# Designing an antibody against a helix-turn-helix protein

The target is a helix-turn-helix protein from Eubacteriales: MDLDYKKIGVRVRTERKALNLSREKFAEIIDLSVNYVGQIERGEKRFSVDTICRISECLHSSLDYLIKGVDLPNTDKPASELSYLLDKCSKYETSLITDVVKVLIPRIKE

The starting antibody Fv, numbered sequentially along each chain: VH: QVQLVQSGAEVRKPGASVKVSCKASGDSFSSYAFSWVRQAPGQGLEWMGSIRPSDDRTAYAQKFQGRVTITADESTSTAYMELSSLRSEDTAIYYCARALGYLYYFGSWGKGTLVTVSS VL: DIQMTQSPSTLSASIGDRVTITCRASEGILNFLAWYQQKPGKAPKLLIYKASTLDSGAPSRFSGSGSGTDFTLTISSLQPDDFATYYCQQAFSRPLTFGGGTKLEIK

Every structure and effect described here comes from a computed prediction, and none is measured.

## Round 1: heavy-chain Arg52→Gln/Gly101→Tyr

The pair ranks lower than the starting design, which remains the incumbent. In CDR-H2, Arg52 forms a salt bridge and a backbone hydrogen bond with target Asp31, despite lying near the positive target Arg54. Neutral Gln52 hydrogen-bonds to Asp31 but cannot pair charges. Tyr101 in CDR-H3, like the glycine, only grazes the target.

The pose also shifts. Heavy-chain Arg57 and light-chain Lys50 gain salt bridges, but heavy-chain Tyr102 loses its hydrogen bonds to target Asp50 and Glu57, so the cost may extend beyond the changed residues.

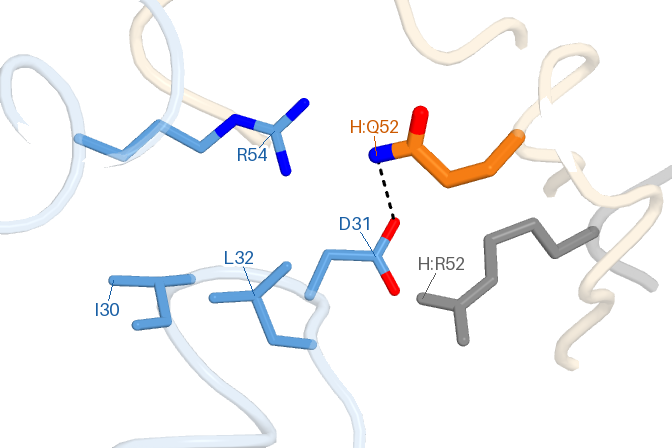
Heavy-chain Arg52→Gln near target Asp31 and Arg54, with the old side chain gray, the new one orange and target residues blue. The close-ups each come from a single predicted structure, whose polar contacts are dashed; the text counts only contacts that most of the models share.

## Round 2: light-chain Phe92→Tyr

This change is predicted to be harmless, ranking about level with the incumbent, and is not kept. Either ring in CDR-L3 rests against target Leu21, Lys25 and Ile29, a surface rich in aliphatic carbon. The added hydroxyl finds no partner, and a new hydrogen bond from heavy-chain Ser31 to target Asp50 brings no evident benefit.

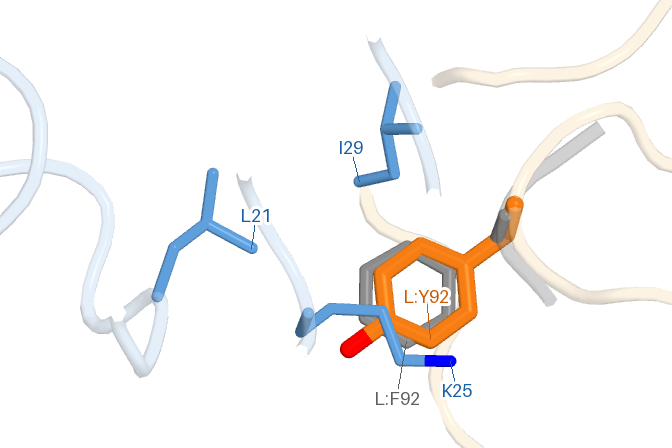
Light-chain Phe92→Tyr beside target Leu21, Lys25 and Ile29.

## Round 3: light-chain Lys50→Arg/Thr53→Ile

Predicted affinity is higher, and this design becomes the incumbent. Both positions lie in CDR-L2. Arg50 keeps the lysine's packing against target His60 and adds a hydrogen bond to the backbone of target Glu57, plausibly through its longer reach. Position 53 makes no lasting contact before or after. Arginine is thus the likelier contributor, although the pair is not separated.

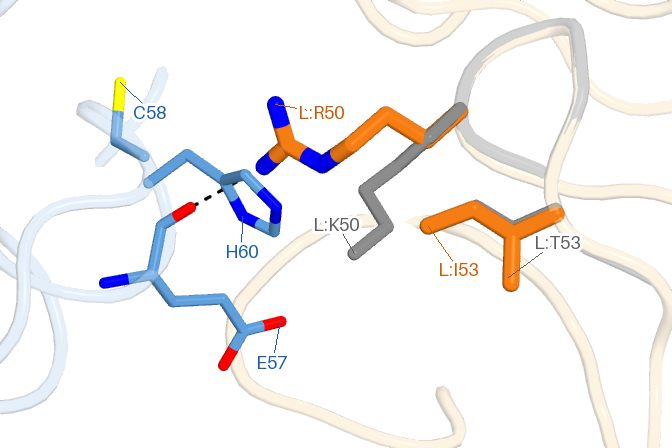
Light-chain Lys50→Arg/Thr53→Ile with target Glu57, Cys58 and His60, the old binder laid onto the new pose.

## Round 4: heavy-chain Tyr102→Asp / light-chain Ser93→Asn

These changes are predicted to be severely damaging and are dropped. Tyr102 in CDR-H3 lies along a target helix, touching Asp50, Cys53, Arg54 and Glu57, while Ser93 in CDR-L3 hydrogen-bonds to target Lys25. The variant cannot be placed reliably. Aspartate would remove the ring and bring negative charge near two target acids, a plausible but unisolated cause.

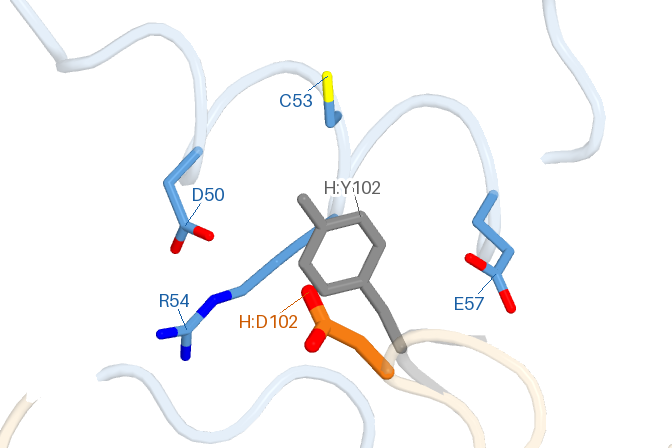
Heavy-chain Tyr102→Asp, laid onto the earlier pose, near target Asp50, Cys53, Arg54 and Glu57.

## Round 5: heavy-chain Tyr102→Gln/Leu103→Phe

The modelled interaction gets much weaker, and the incumbent stays. Leu103 in CDR-H3 packs against target Glu57 and Cys58, and its backbone hydrogen-bonds to Glu57. Phenylalanine may crowd this spot, while glutamine gives up the neighbouring ring without supplying a charge. With no dependable pose, either could be responsible.

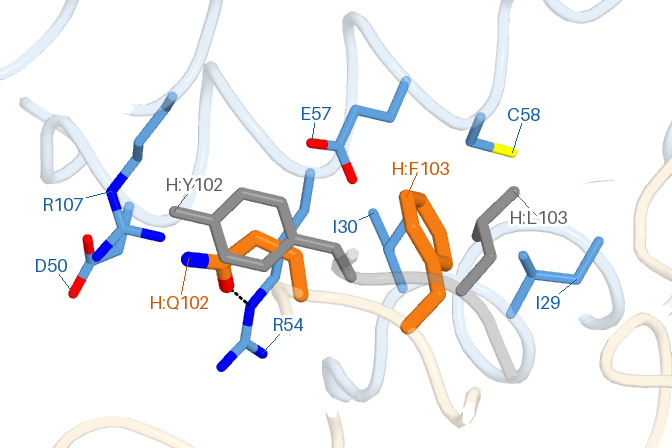
Heavy-chain Tyr102→Gln/Leu103→Phe with nearby target residues, including Asp50, Arg54, Glu57 and Cys58.

## Round 6: heavy-chain Tyr102→Phe / light-chain Phe32→Tyr

This combination ranks lower and is set aside. Phe102 retains most of the tyrosine's packing but has no hydroxyl to bond with target Asp50. In CDR-L1, Tyr32 still packs against target Ile29 and Cys58 and adds a hydrogen bond to the Cys58 backbone. Meanwhile, light-chain Arg50 loses its bond to target Glu57. The new bond apparently does not repay the losses.

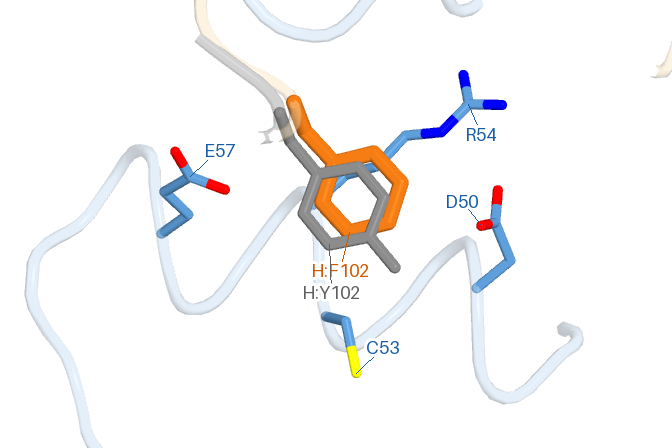
Heavy-chain Tyr102→Phe beside target Asp50, Cys53, Arg54 and Glu57.

## Round 7: light-chain Phe92→Asn

On its own, this change is predicted to be very harmful, and it is discarded. The ring's contact with target Leu21, Lys25 and Ile29 gives way to an uncertain pose. Since tyrosine is tolerated here, the likely problem is that a small polar amide cannot cover this largely nonpolar patch.

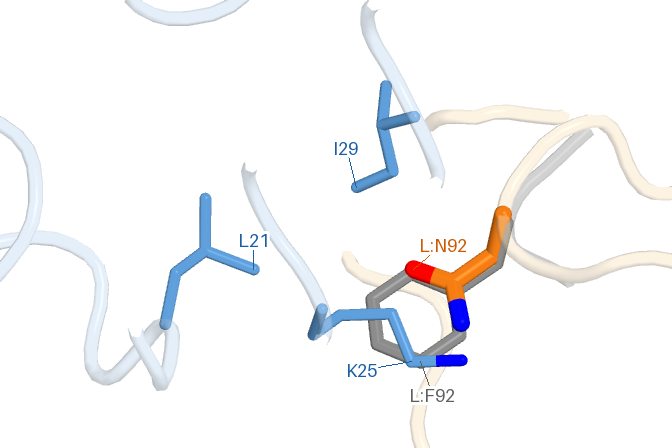
Light-chain Phe92→Asn near target Leu21, Lys25 and Ile29.

## Round 8: light-chain Arg50→Leu

Predicted affinity is lower with leucine, so arginine stays. Leu50 still packs against target His60, but its hydrocarbon side chain cannot donate a hydrogen bond to the target Glu57 backbone. This suggests that packing alone is not all this position offers.

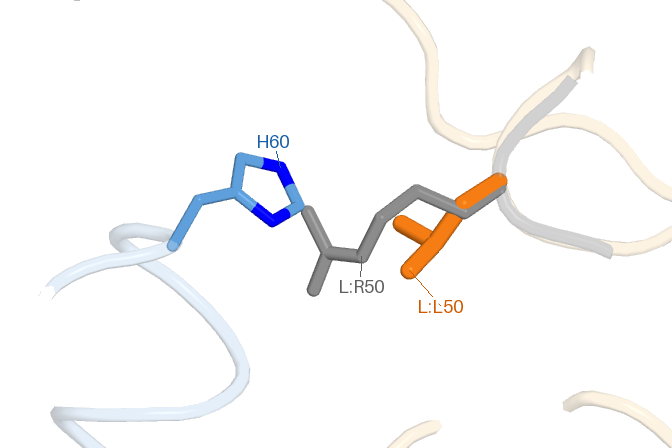
Light-chain Arg50→Leu beside target His60, the old binder laid onto the new pose.

## Round 9: heavy-chain Asp55→Gly / light-chain Phe32→Asp

The variant ranks far lower and is not carried forward. Glycine removes a CDR-H2 salt bridge to target Arg54. Aspartate puts a charge where Phe32 covers target Ile29 and Cys58, and burying a charge against nonpolar groups is generally costly. No credible pose emerges to distinguish these explanations.

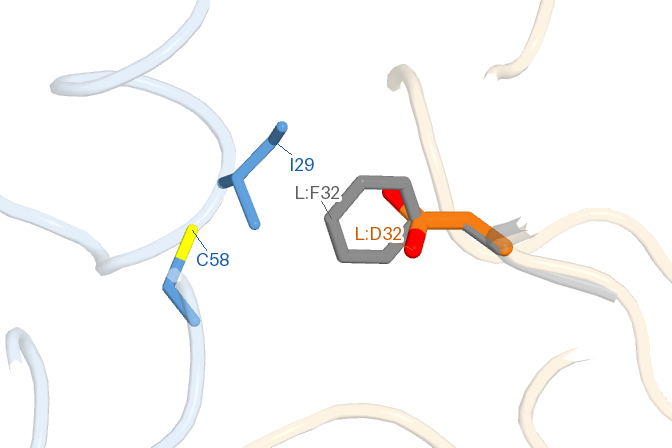
Light-chain Phe32→Asp, laid onto the earlier pose, near target Ile29 and Cys58.

## Round 10: heavy-chain Tyr102→Ser / light-chain Ser93→Gly

Here the modelled interaction gets weaker, and the incumbent holds. Ser102 hydrogen-bonds to target Glu57 and packs against Arg54, but no longer reaches Asp50 or Cys53. Gly93 loses the hydrogen bond to target Lys25. Heavy-chain Arg52 gains a bond to the target Asp31 backbone, yet shortening both side chains seems to sacrifice more.

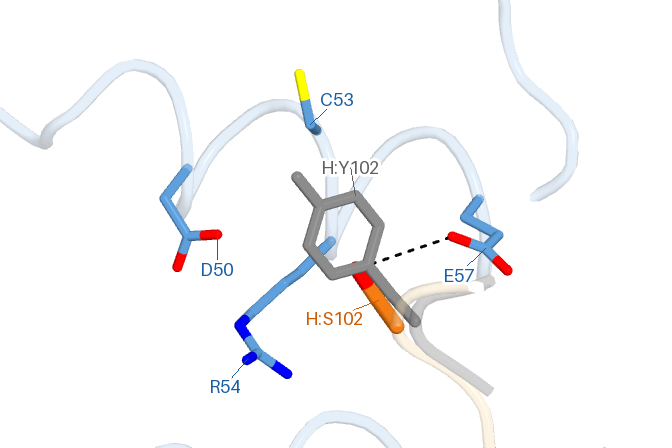
Heavy-chain Tyr102→Ser with target Asp50, Cys53, Arg54 and Glu57.

## Round 11: heavy-chain Tyr104→Phe / light-chain Arg94→Pro

Together these are predicted to be highly damaging, and neither is kept. In the incumbent, target Asp31 receives a hydrogen bond from Tyr104 in CDR-H3 and a salt bridge from Arg94 in CDR-L3. Neither replacement can supply these. Proline also lacks a backbone NH, which may disrupt the hydrogen bonding to target Glu28. The variant's pose is unresolved, so these remain inferences.

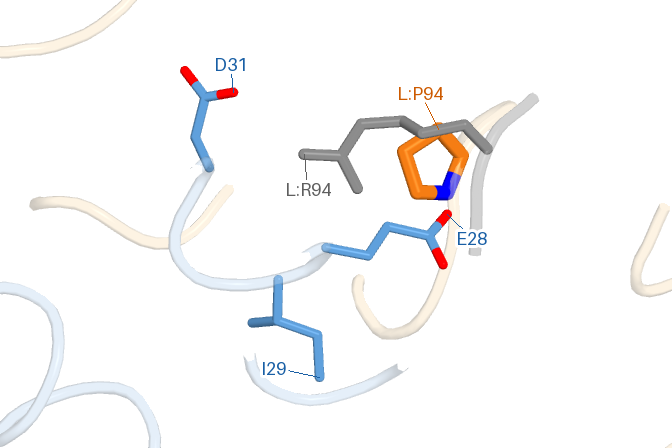
Light-chain Arg94→Pro near target Glu28, Ile29 and Asp31.

## Round 12: heavy-chain Arg57→Pro / light-chain Arg94→Lys

This pair is predicted to be advantageous and becomes the incumbent. Lys94 preserves the salt bridge to target Asp31 and the hydrogen bonds with Glu28, though it packs less against Glu28. Pro57 in CDR-H2 gives up the arginine's contacts with target Asp31. Heavy-chain Tyr102 also loses its bond to target Asp50, and heavy-chain Asp55 now lies near that like charge.

The contacts do not explain the gain. Proline might stiffen the loop, but neither change is tested alone.

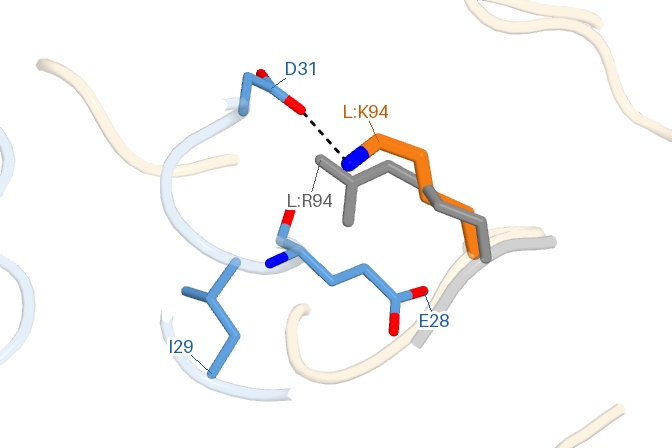
Light-chain Arg94→Lys beside target Glu28, Ile29 and Asp31.

## Round 13: light-chain Arg50→Ile/Phe92→Ser

Predicted affinity is much lower, and both changes are dropped. Ile50 only brushes target His60 and makes no bond to Glu57. Ser92 loses target Leu21 and scarcely reaches Lys25 and Ile29, while nearby light-chain Lys94 loses a bond to the target Glu28 backbone. Both replacements echo the single changes in rounds 7 and 8, so both may contribute.

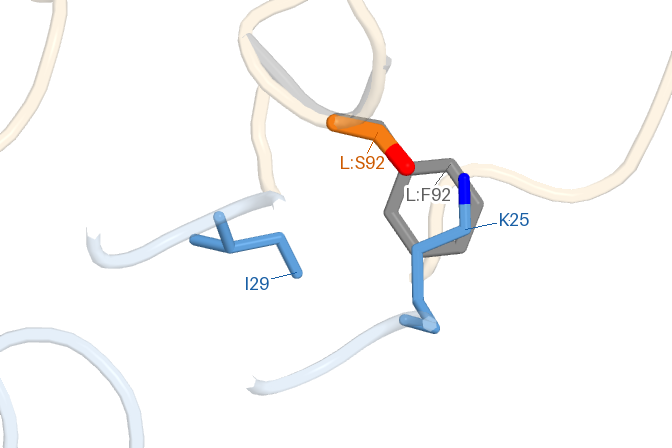
Light-chain Phe92→Ser near target Lys25 and Ile29, the old binder laid onto the new pose.

## Round 14: light-chain Phe92→Tyr/Lys94→Tyr

The design ranks far below the incumbent, which stands. No reliable pose is found. Tyr92 is tolerated in round 2, albeit in an earlier design, so suspicion falls on Tyr94. Its bulky neutral ring cannot replace the lysine's salt bridge to target Asp31.

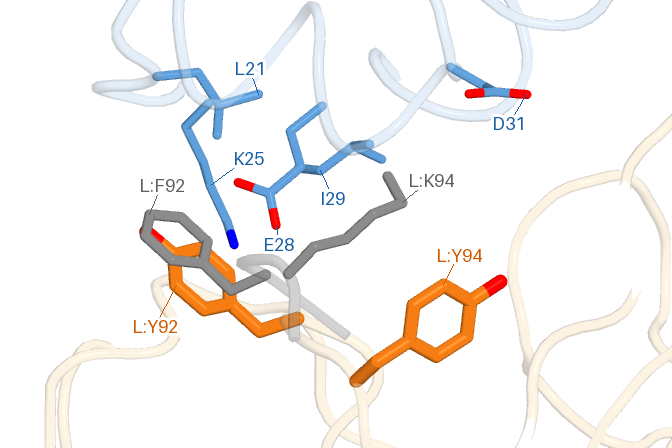
Light-chain Phe92→Tyr/Lys94→Tyr with target Leu21, Lys25, Glu28, Ile29 and Asp31.

## Round 15: heavy-chain Tyr102→Lys

This single change is predicted to be helpful and gives a new incumbent. By now the tyrosine no longer bonds to target Asp50, whereas Lys102 forms a salt bridge with it. The lysine keeps the packing against target Cys53 and Arg54 and the backbone bond to Glu57. Nearby, heavy-chain Asp56 takes over the target Arg54 salt bridge from Asp55 while also nearing Asp50, and heavy-chain Leu103 loses its backbone bond.

A ring is evidently not essential. Lysine probably suits the site by combining a long aliphatic stem with a positive tip, which the aspartate, glutamine, phenylalanine and serine variants do not offer.

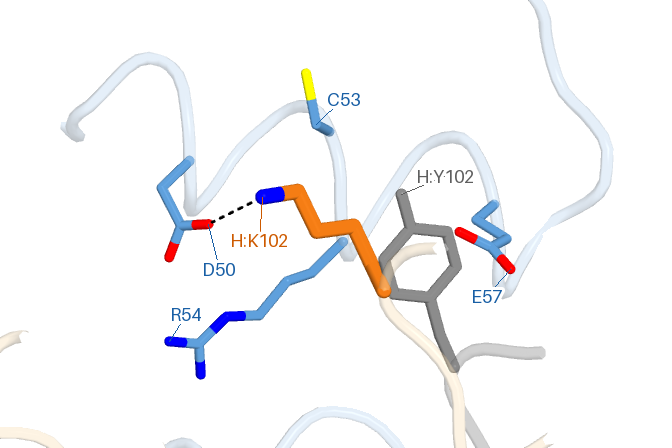
Heavy-chain Tyr102→Lys beside target Asp50, Cys53, Arg54 and Glu57.

## Round 16: heavy-chain Arg52→Leu / light-chain Phe32→Tyr

The modelled interaction gets far weaker, so the incumbent is retained. Leucine cannot make the arginine's salt bridge to target Asp31, and tyrosine adds a polar group beside target Ile29 and Cys58. The pose is too uncertain to interpret. Rounds 1 and 6 also rank lower with changes at these positions, but neither position is ever changed alone.

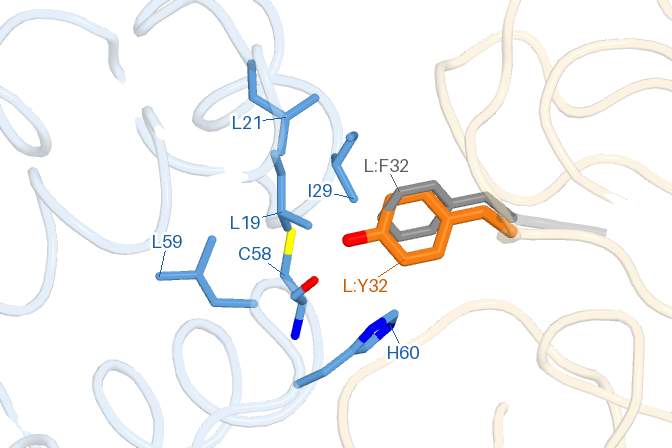
Light-chain Phe32→Tyr, laid onto the earlier pose, among target residues including Ile29, Cys58 and His60.

## Round 17: heavy-chain Leu103→Glu/Tyr105→Arg

These changes are predicted to be strongly harmful and are rejected. Glu103 would replace nonpolar packing against target Glu57 and Cys58 with a charge likely to repel Glu57. Tyr105, also in CDR-H3, hardly meets the target, though arginine there could disturb the loop. Without a trustworthy pose, the cause stays open.

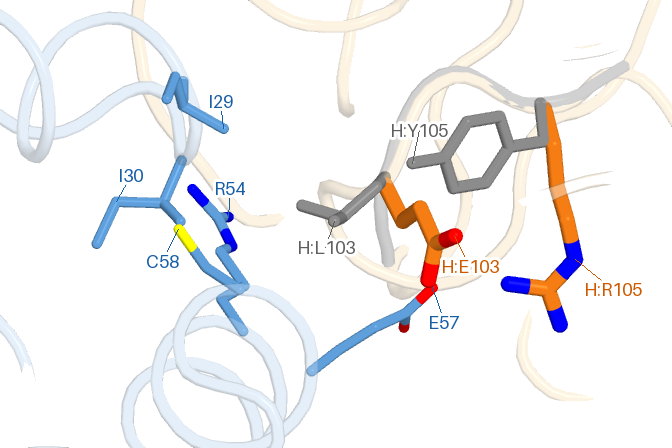
Heavy-chain Leu103→Glu/Tyr105→Arg, laid onto the earlier pose, near target residues including Arg54, Glu57 and Cys58.

## The resulting design

The best design is the incumbent from round 15, carrying heavy-chain Arg57→Pro/Tyr102→Lys and light-chain Lys50→Arg/Thr53→Ile/Arg94→Lys. It ranks far higher than the start, and its interface is predicted with confidence.

Its sequence is: VH: QVQLVQSGAEVRKPGASVKVSCKASGDSFSSYAFSWVRQAPGQGLEWMGSIRPSDDPTAYAQKFQGRVTITADESTSTAYMELSSLRSEDTAIYYCARALGKLYYFGSWGKGTLVTVSS VL: DIQMTQSPSTLSASIGDRVTITCRASEGILNFLAWYQQKPGKAPKLLIYRASILDSGAPSRFSGSGSGTDFTLTISSLQPDDFATYYCQQAFSKPLTFGGGTKLEIK

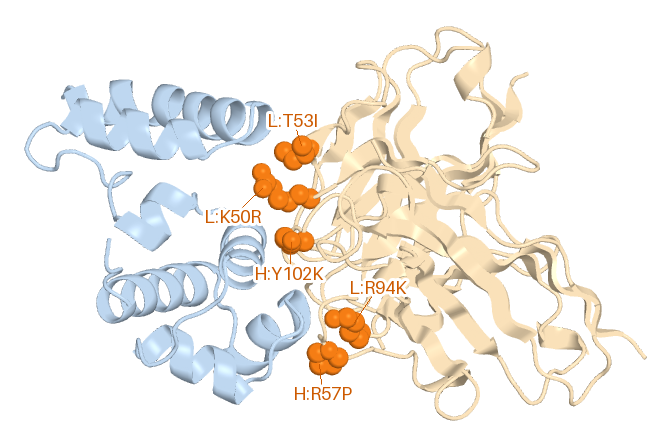
The final complex, with the target pale blue, the binder pale orange and side chains that differ from the start as orange spheres.

## What this target wants from a binder

The predictions favor positive side chains facing the target's acids. Heavy-chain Lys102 pairs with target Asp50. Heavy-chain Arg52 and light-chain Lys94 pair with the target's loop residue Asp31, which also accepts a hydrogen bond from heavy-chain Tyr104. Conversely, a CDR-H2 aspartate meets target Arg54.

They also favor nonpolar cover for target Leu21, Ile29 and Cys58, supplied by light-chain Leu30, Phe32 and an aromatic residue at 92, together with heavy-chain Leu103. Light-chain Ser93 hydrogen-bonds to target Lys25 and Glu28. Beside target His60, arginine is preferred to leucine at light-chain 50, although its bond to Glu57 is absent from the final model.

The predictions disfavor small polar residues at light-chain 92. With less certainty, because the evidence comes from paired changes, they also argue against acids at heavy-chain 102 and 103 or light-chain 32, and against removing the positive charge at heavy-chain 52 or light-chain 94.